# Minibinder substitutions against an insect protein disulfide-isomerase

This site on the protein disulfide-isomerase of Rhynocoris fuscipes mixes exposed methionines, leucines and proline with lysines and arginines. A binder has to cover greasy helical surface while accommodating flexible positive charges that are costly to remove from water.

Target sequence: MSTYSRHSSQTLPENWDKGAVTVLVASNFHSIAYDRQKHVLVKFYAPWCGQCRLMAPMYNQLGKMYRHREDIVIAKYDGSKNELPVYITGYPTLKLFRKGDNRVIDYTGPRKLRNLMAFINYFDQSEQSSLNVDDSRSRQSSDSRSRDNGCKGCIII

The starting minibinder has 85 residues: QEYLSDEAIELYDKAYDIFVEIAGIEGPTAEQAQEILNAKQEELGLTEEQAEALAKRLAKINFGDVSDEEIDAAFNRFLAEALSQ

A model of the two together, with the target as the first chain:
Amino acid sequence: MSTYSRHSSQTLPENWDKGAVTVLVASNFHSIAYDRQKHVLVKFYAPWCGQCRLMAPMYNQLGKMYRHREDIVIAKYDGSKNELPVYITGYPTLKLFRKGDNRVIDYTGPRKLRNLMAFINYFDQSEQSSLNVDDSRSRQSSDSRSRDNGCKGCIII
Amino acid sequence: QEYLSDEAIELYDKAYDIFVEIAGIEGPTAEQAQEILNAKQEELGLTEEQAEALAKRLAKINFGDVSDEEIDAAFNRFLAEALSQ
């Protein structure tokens, strides 16, 4: 009888949190992805997935764009070496674990730097817009334009 | 870490589109890479000589046989050359 891992988790690499893109494995996924203090974008990938591999340079640059933000994490998860913690229909899959409520939002837009930044910034700015609405509480609370779900490529699960 | 301005992001995405189109071909020839680069070379500010050199370099890469680190390095070399004119 051959022996294999029943945990379906990679060993956590030593430098998992040192790069522009945080490495998630099954054992650290929940503590990082569901941190309510942070937006966490996760790329679910496999090493045999050609589109995932071509995406890597742009995804690394995305991580660099947000490295100065303590409340935004750009992360990756190898679905071929770790049990899947969420429902995945194919690779690559991009899911945002939203700051505050941990709502999981699928990104299905263009896999380009500008588009992914716009996606992240939309949710970051929406939180700030909520706070600004509180500052204008003496006015009519009828401004719902930001609630029109103007985030192109967003899918809320 | 290296932050990109809005203008640099636009150029980045143009360069990335070209890279992915070429690298997505299984076993691309220099001619196929050149045709793609020619369609976009003015947007990147490349001379015809620079576009030809880039096309030949990209056509030598078999992305199925290289690591993600090698793919990343190949794109960053491509981007640096495209931006250095």

All structures and outcomes here are computed rather than measured, with changes in binding reflecting how a structure prediction model rates each variant's interface. Each candidate makes substitutions in the incumbent, the best binder so far.

## 1. Glu10→Asp, Ile71→Val

With Glu10→Asp in helix 1 and Ile71→Val in helix 4, the modelled interface improves. Asp10 forms a salt bridge with target Arg114, which glutamate only grazed, and binder Asp6 gains one too. The smaller Val71 still rests against target Arg53 and Pro57, while binder Asp68 trades its salt bridge to Arg53 for contact with target Ala56. The added charge pairing may explain the gain. Both substitutions are carried forward.

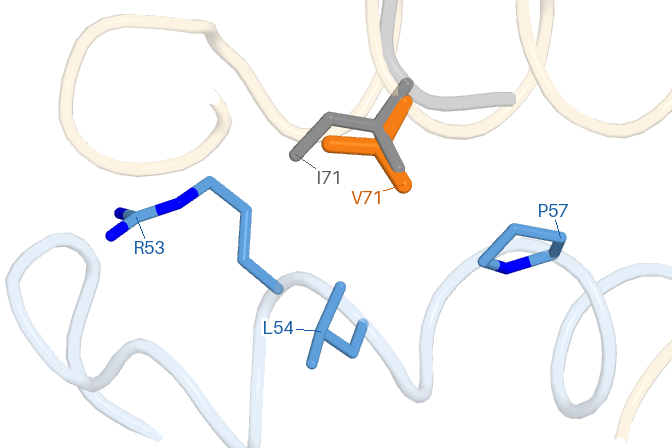
Ile71→Val beside target Arg53, Leu54 and Pro57, with the old side chain gray, the new one orange and target residues blue. In every panel, a dashed line is a polar contact in that particular model; the text counts only contacts that most of the models share.

## 2. Val66→Leu, Asp68→Glu

The pairing of Val66→Leu in a loop with Asp68→Glu in helix 4 is predicted to be helpful. Position 66 keeps its backbone hydrogen bond to target Arg53, though binder Phe63 loses its own. Glu68, one methylene longer, forms salt bridges with target Lys43 and Lys76 and lies against Tyr45 and Arg53 as well as Ala56. Extra reach is the likelier cause, although it is not tested alone. This candidate becomes the incumbent.

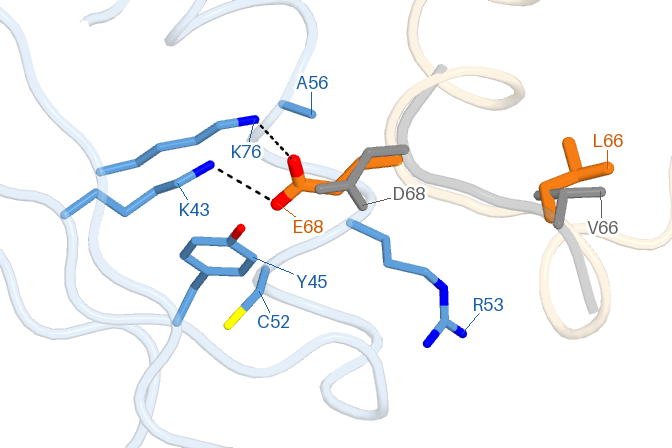
Asp68→Glu and Val66→Leu with target Lys43, Tyr45, Arg53, Ala56 and Lys76.

## 3. Asp10→Glu, Asp13→Glu, Glu68→Asp

Asp10→Glu and Asp13→Glu in helix 1 accompany Glu68→Asp, and the modelled interface deteriorates. Glu13 gains a salt bridge to target Arg114 but lets go of Lys112 and Leu113, while binder positions 6 and 10 lose their bridges to that arginine. Asp68 no longer pairs with either target lysine, a plausible part of the cost. The incumbent stays.

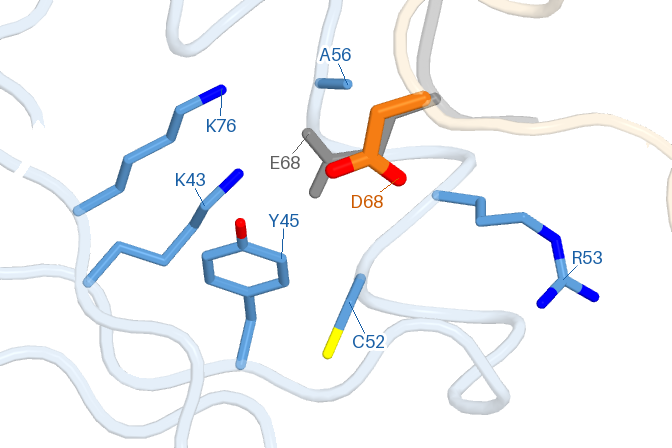
Glu68→Asp near target Lys43, Tyr45, Arg53, Ala56 and Lys76.

## 4. Tyr3→Leu, Ile9→Trp, Asp10→Gln

Combining Tyr3→Leu in the N-terminal loop with Ile9→Trp and Asp10→Gln in helix 1 is predicted to be very harmful. Leu3 loses the tyrosine's hydrogen bonds to target His68, and neutral Gln10 gives up the salt bridge. Trp9 meets the same target residues as isoleucine (Met65, Leu113, Arg114 and Met117), yet binder Glu2 and Leu4 lose their contacts, so its bulk may displace the loop. Nothing is kept.

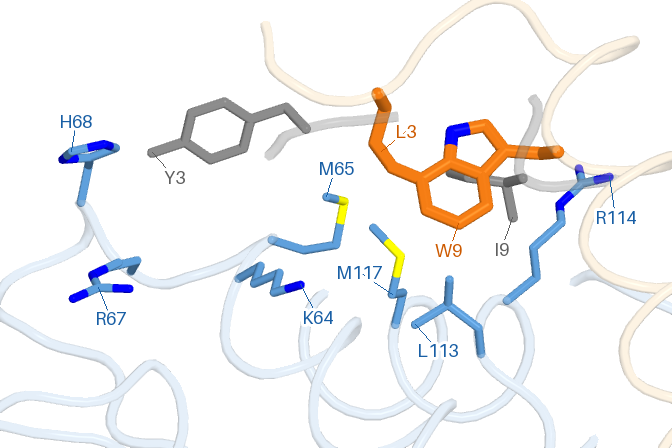
Ile9→Trp and Tyr3→Leu among target Met65, His68, Leu113, Arg114 and Met117.

## 5. Asp13→Ser, Tyr16→Gly

After Asp13→Ser and Tyr16→Gly, both in helix 1, the modelled interface deteriorates. Asp13 hydrogen-bonds to the backbone of target Leu113 and Arg114, and Tyr16 to that of target Leu54 while covering Met58. Neither small replacement holds a lasting contact, and glycine may also weaken the helix. The pair is dropped.

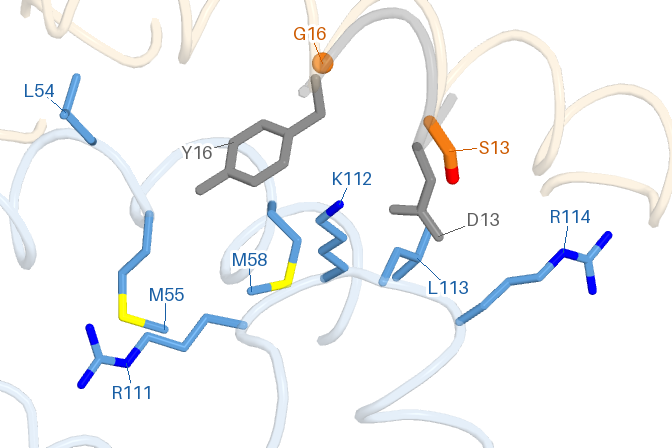
Asp13→Ser and Tyr16→Gly facing target Leu54, Met58, Lys112, Leu113 and Arg114.

## 6. Tyr3→Gly, Ile9→Trp, Ser67→Tyr

Under Tyr3→Gly, Ile9→Trp and the loop substitution Ser67→Tyr, the modelled interface deteriorates sharply. Gly3 loses target Met65 and His68, while position 67 only brushes target Arg53 either way. Binder Glu2 and Leu4 again lose their hold. Tryptophan may be crowding the loop, but both candidates carrying Trp9 also lack Tyr3, so the causes cannot be separated. The incumbent stands.

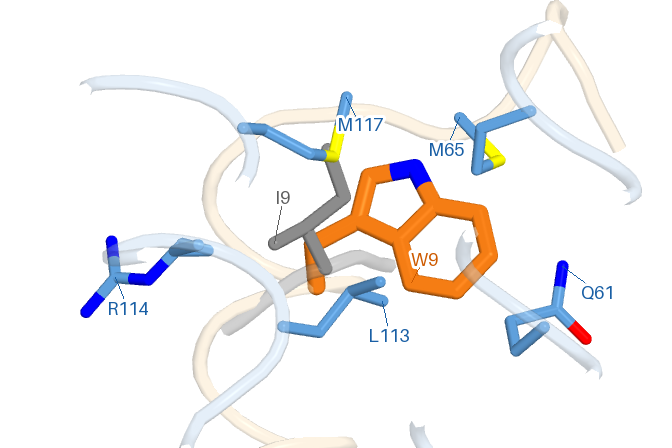
Ile9→Trp against target Gln61, Met65, Leu113, Arg114 and Met117.

## 7. Ile9→Asp, Glu68→Ile

Together, Ile9→Asp and Glu68→Ile are predicted to be severely harmful. The binder cannot be placed reliably, so its new contacts are unknown. A carboxylate facing a largely hydrophobic patch and a hydrocarbon facing lysines would both be poor chemical matches. Neither is retained.

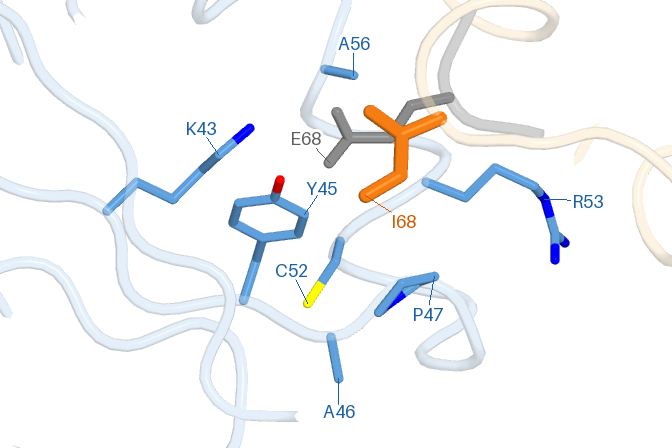
Glu68→Ile with target Lys43, Tyr45, Pro47, Arg53 and Ala56.

## 8. Tyr3→Met, Tyr12→Phe, Asp13→Gln

The set Tyr3→Met, Tyr12→Phe and Asp13→Gln is predicted to be harmless, with no clear gain. Met3 still lies against target Met65 and His68. In helix 1, Phe12 loses the hydrogen bond to the backbone of target Pro57 but keeps Met58, Gln61 and Leu113 around its ring. Gln13 retains the bond to the Leu113 backbone. Preserved packing seems to make the lost hydrogen bonds affordable. The incumbent is unchanged.

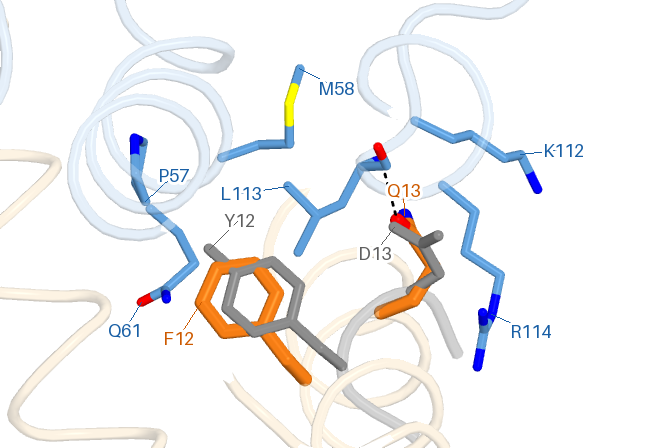
Tyr12→Phe and Asp13→Gln beside target Pro57, Met58, Gln61, Lys112 and Leu113.

## 9. Asp10→Glu, Tyr12→Phe, Gln41→Arg

When Asp10→Glu and Tyr12→Phe join Gln41→Arg in helix 2, the modelled interface improves. Phe12 preserves the ring's packing, but binder positions 6 and 10 lose their salt bridges to target Arg114, and position 41 has no stable target contact before or after. The contacts do not explain the gain, though they suggest those bridges are dispensable. All three substitutions enter the incumbent.

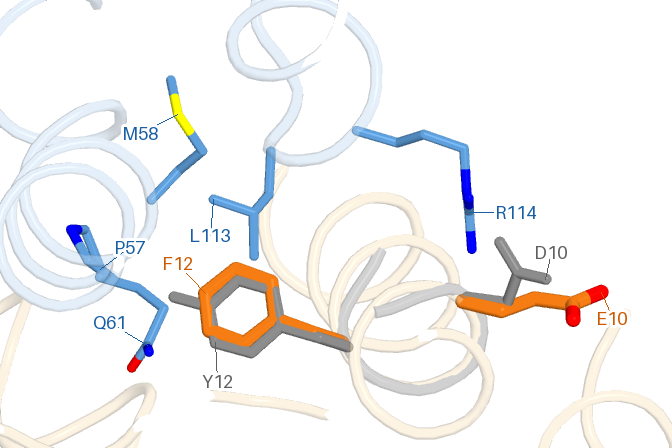
Tyr12→Phe and Asp10→Glu with target Pro57, Met58, Gln61, Leu113 and Arg114.

## 10. Phe12→Pro, Leu66→Asp

Phe12→Pro with Leu66→Asp is predicted to be strongly harmful. Proline loses target Met58 and scarcely reaches Gln61 and Leu113, and several contacts of the binder's N-terminal loop disappear. Asp66 keeps the backbone bond to target Arg53, so the missing ring and a proline-distorted helix are the likelier causes. Both substitutions are discarded.

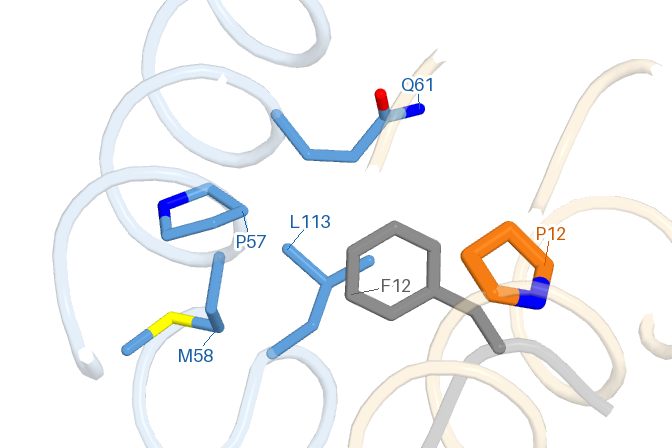
Phe12→Pro next to target Pro57, Met58, Gln61 and Leu113.

## 11. Tyr16→Trp, Gly64→Tyr, Glu68→Phe

With Tyr16→Trp, Gly64→Tyr and Glu68→Phe, the modelled interface deteriorates. Trp16 spreads over more target surface, and loop residue Tyr64 adds a backbone hydrogen bond to target Arg53. Phe68 settles against target Tyr45, Pro47, Cys52 and Arg53 but cannot pair with Lys43 or Lys76. The added packing may fail to repay those salt bridges. The incumbent remains.

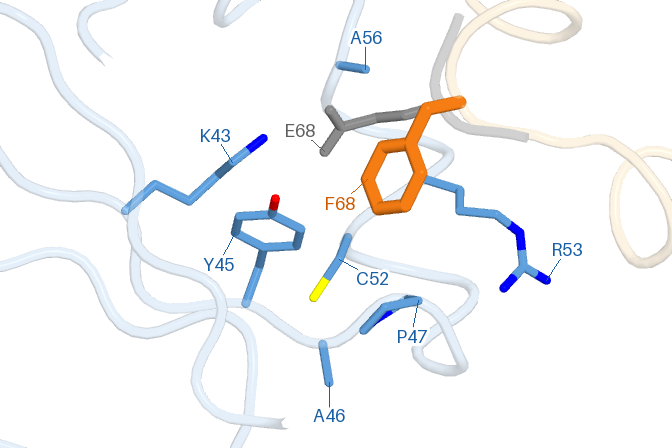
Glu68→Phe among target Lys43, Tyr45, Pro47, Cys52 and Arg53.

## 12. Ile9→Met, Asp13→Glu

Ile9→Met and Asp13→Glu leave the modelled interface about level. Met9 loses target Met65 but still meets Leu113, Arg114 and Met117. Glu13 keeps the hydrogen bonds to the target backbone and adds a salt bridge with Arg114. Each preserves its position's chemical character, which probably explains the tolerance. Neither is adopted.

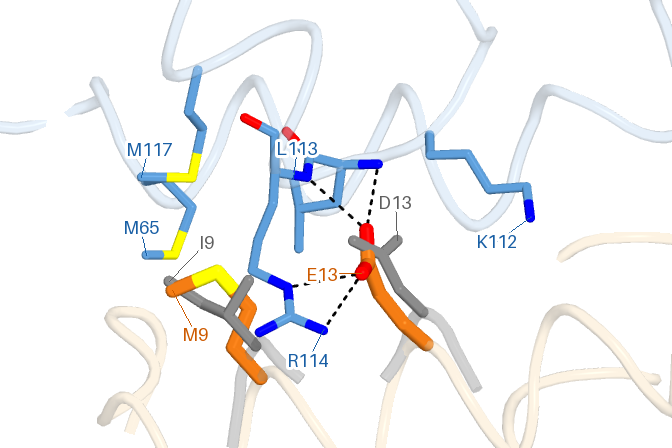
Ile9→Met and Asp13→Glu near target Met65, Lys112, Leu113, Arg114 and Met117.

## 13. Asp13→Glu, Tyr16→Glu

Asp13→Glu alongside Tyr16→Glu is predicted to be harmless, though no better. Glu13 again pairs with target Arg114. Glu16 gives up the tyrosine's contacts with target Leu54 and Met58 for a salt bridge with Lys112, so charge pairing appears to offset the lost ring. The incumbent holds.

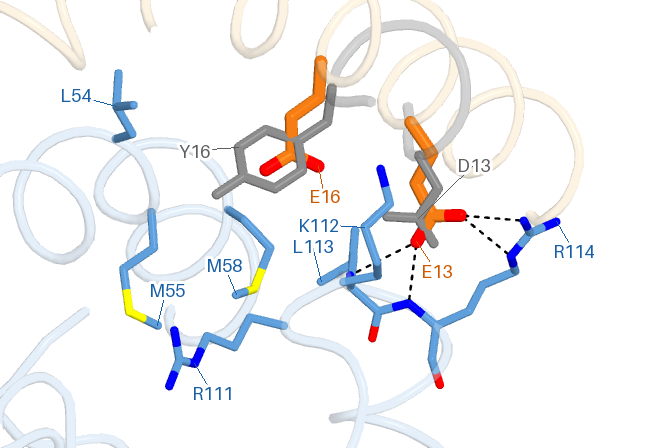
Asp13→Glu and Tyr16→Glu facing target Leu54, Met58, Lys112, Leu113 and Arg114.

## 14. Tyr3→Leu, Asp13→Glu, Tyr16→Lys

This candidate carries Tyr3→Leu, Asp13→Glu and Tyr16→Lys, and is predicted to be harmful. Leu3 keeps target Met65 but loses His68. Lys16 touches target Met58 without bonding to Leu54, and brings positive charge toward Lys112. Glu13 loses the bond to the backbone of target Arg114, but its tolerance in candidates 12 and 13 points toward the other substitutions. None is kept.

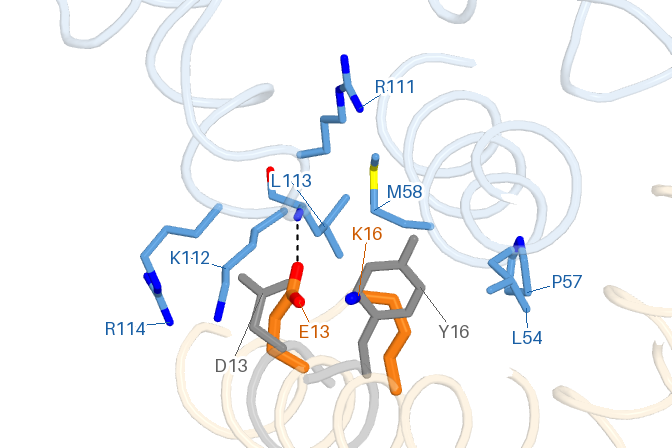
Asp13→Glu and Tyr16→Lys with target Leu54, Met58, Lys112, Leu113 and Arg114.

## 15. Glu2→Asp, Phe12→Leu

Following Glu2→Asp in the N-terminal loop and Phe12→Leu, the modelled interface deteriorates. Asp2 exchanges a backbone hydrogen bond to target Gln61 for a salt bridge with Arg67. Leu12 keeps Gln61 but loses target Met58 and Leu113, suggesting that it cannot span this surface as an aromatic ring does. The candidate is set aside.

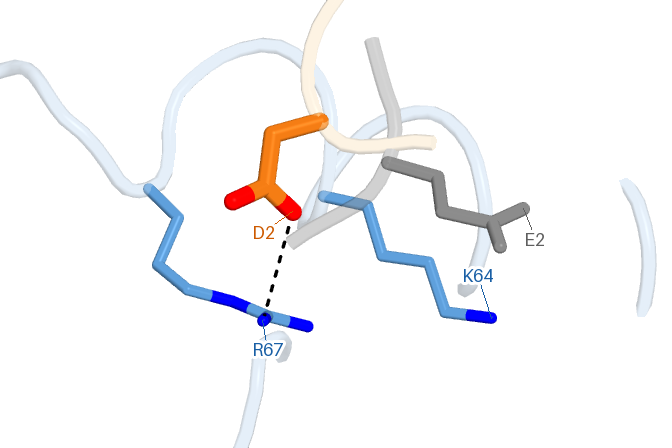
Glu2→Asp beside target Lys64 and Arg67.

## 16. Glu10→Ile, Gly64→Glu

With Glu10→Ile and Gly64→Glu, the modelled interface is essentially unchanged. Ile10 loses only a marginal touch on target Arg114, and Glu64 adds a backbone hydrogen bond to target Arg53. Both positions seem peripheral, and the incumbent is retained.

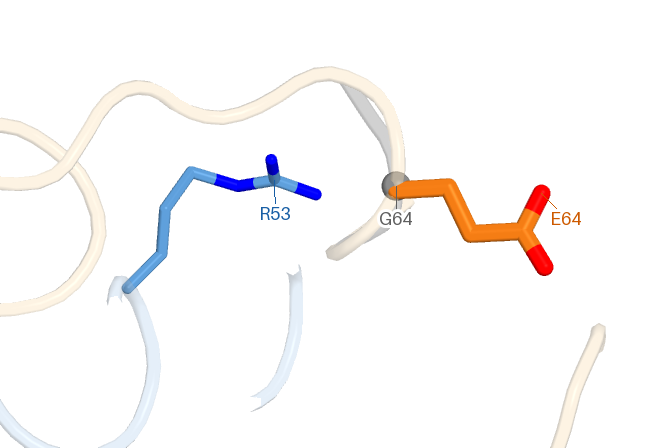
Gly64→Glu next to target Arg53.

## The resulting design and what the target favors

Candidate 9 is the best overall, with a confidently modelled interface predicted to be far better than the starting one. It carries Tyr12→Phe, Gln41→Arg, Val66→Leu, Asp68→Glu and Ile71→Val, with position 10 back at glutamate.

Final sequence: QEYLSDEAIELFDKAYDIFVEIAGIEGPTAEQAQEILNAKREELGLTEEQAEALAKRLAKINFGDLSEEEVDAAFNRFLAEALSQ

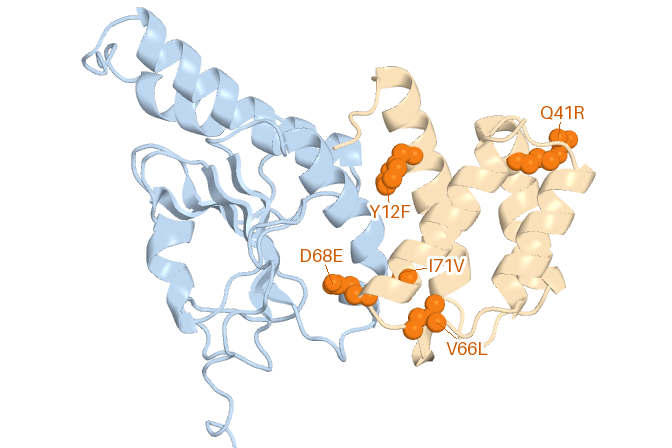
The whole final complex, with the target pale blue, the binder pale orange and side chains that differ from the start as orange spheres.

Because substitutions always come in groups, preferences at single positions are inferences. On binder helix 1, the predictions favor a medium-sized hydrophobic residue at 9 and an aromatic ring at 12, covering target Met58, Met65, Leu113 and Met117. Binder position 13 suits a side chain that hydrogen-bonds to the Leu113 backbone, and position 16 takes tyrosine or, alongside Glu13, glutamate. In the binder's N-terminal loop, tyrosine or methionine at 3 maintains contact with target His68. On helix 4, the predictions favor glutamate at 68 to reach target Lys43 and Lys76, with binder Val71 and Phe75 covering target Pro57.

The predictions disfavor binders with tryptophan or aspartate at 9, proline or leucine at 12, leucine or glycine at 3, lysine at 16, or very small residues at both 13 and 16. They also argue against shortening Glu68 or trading its charge for more hydrophobic contact.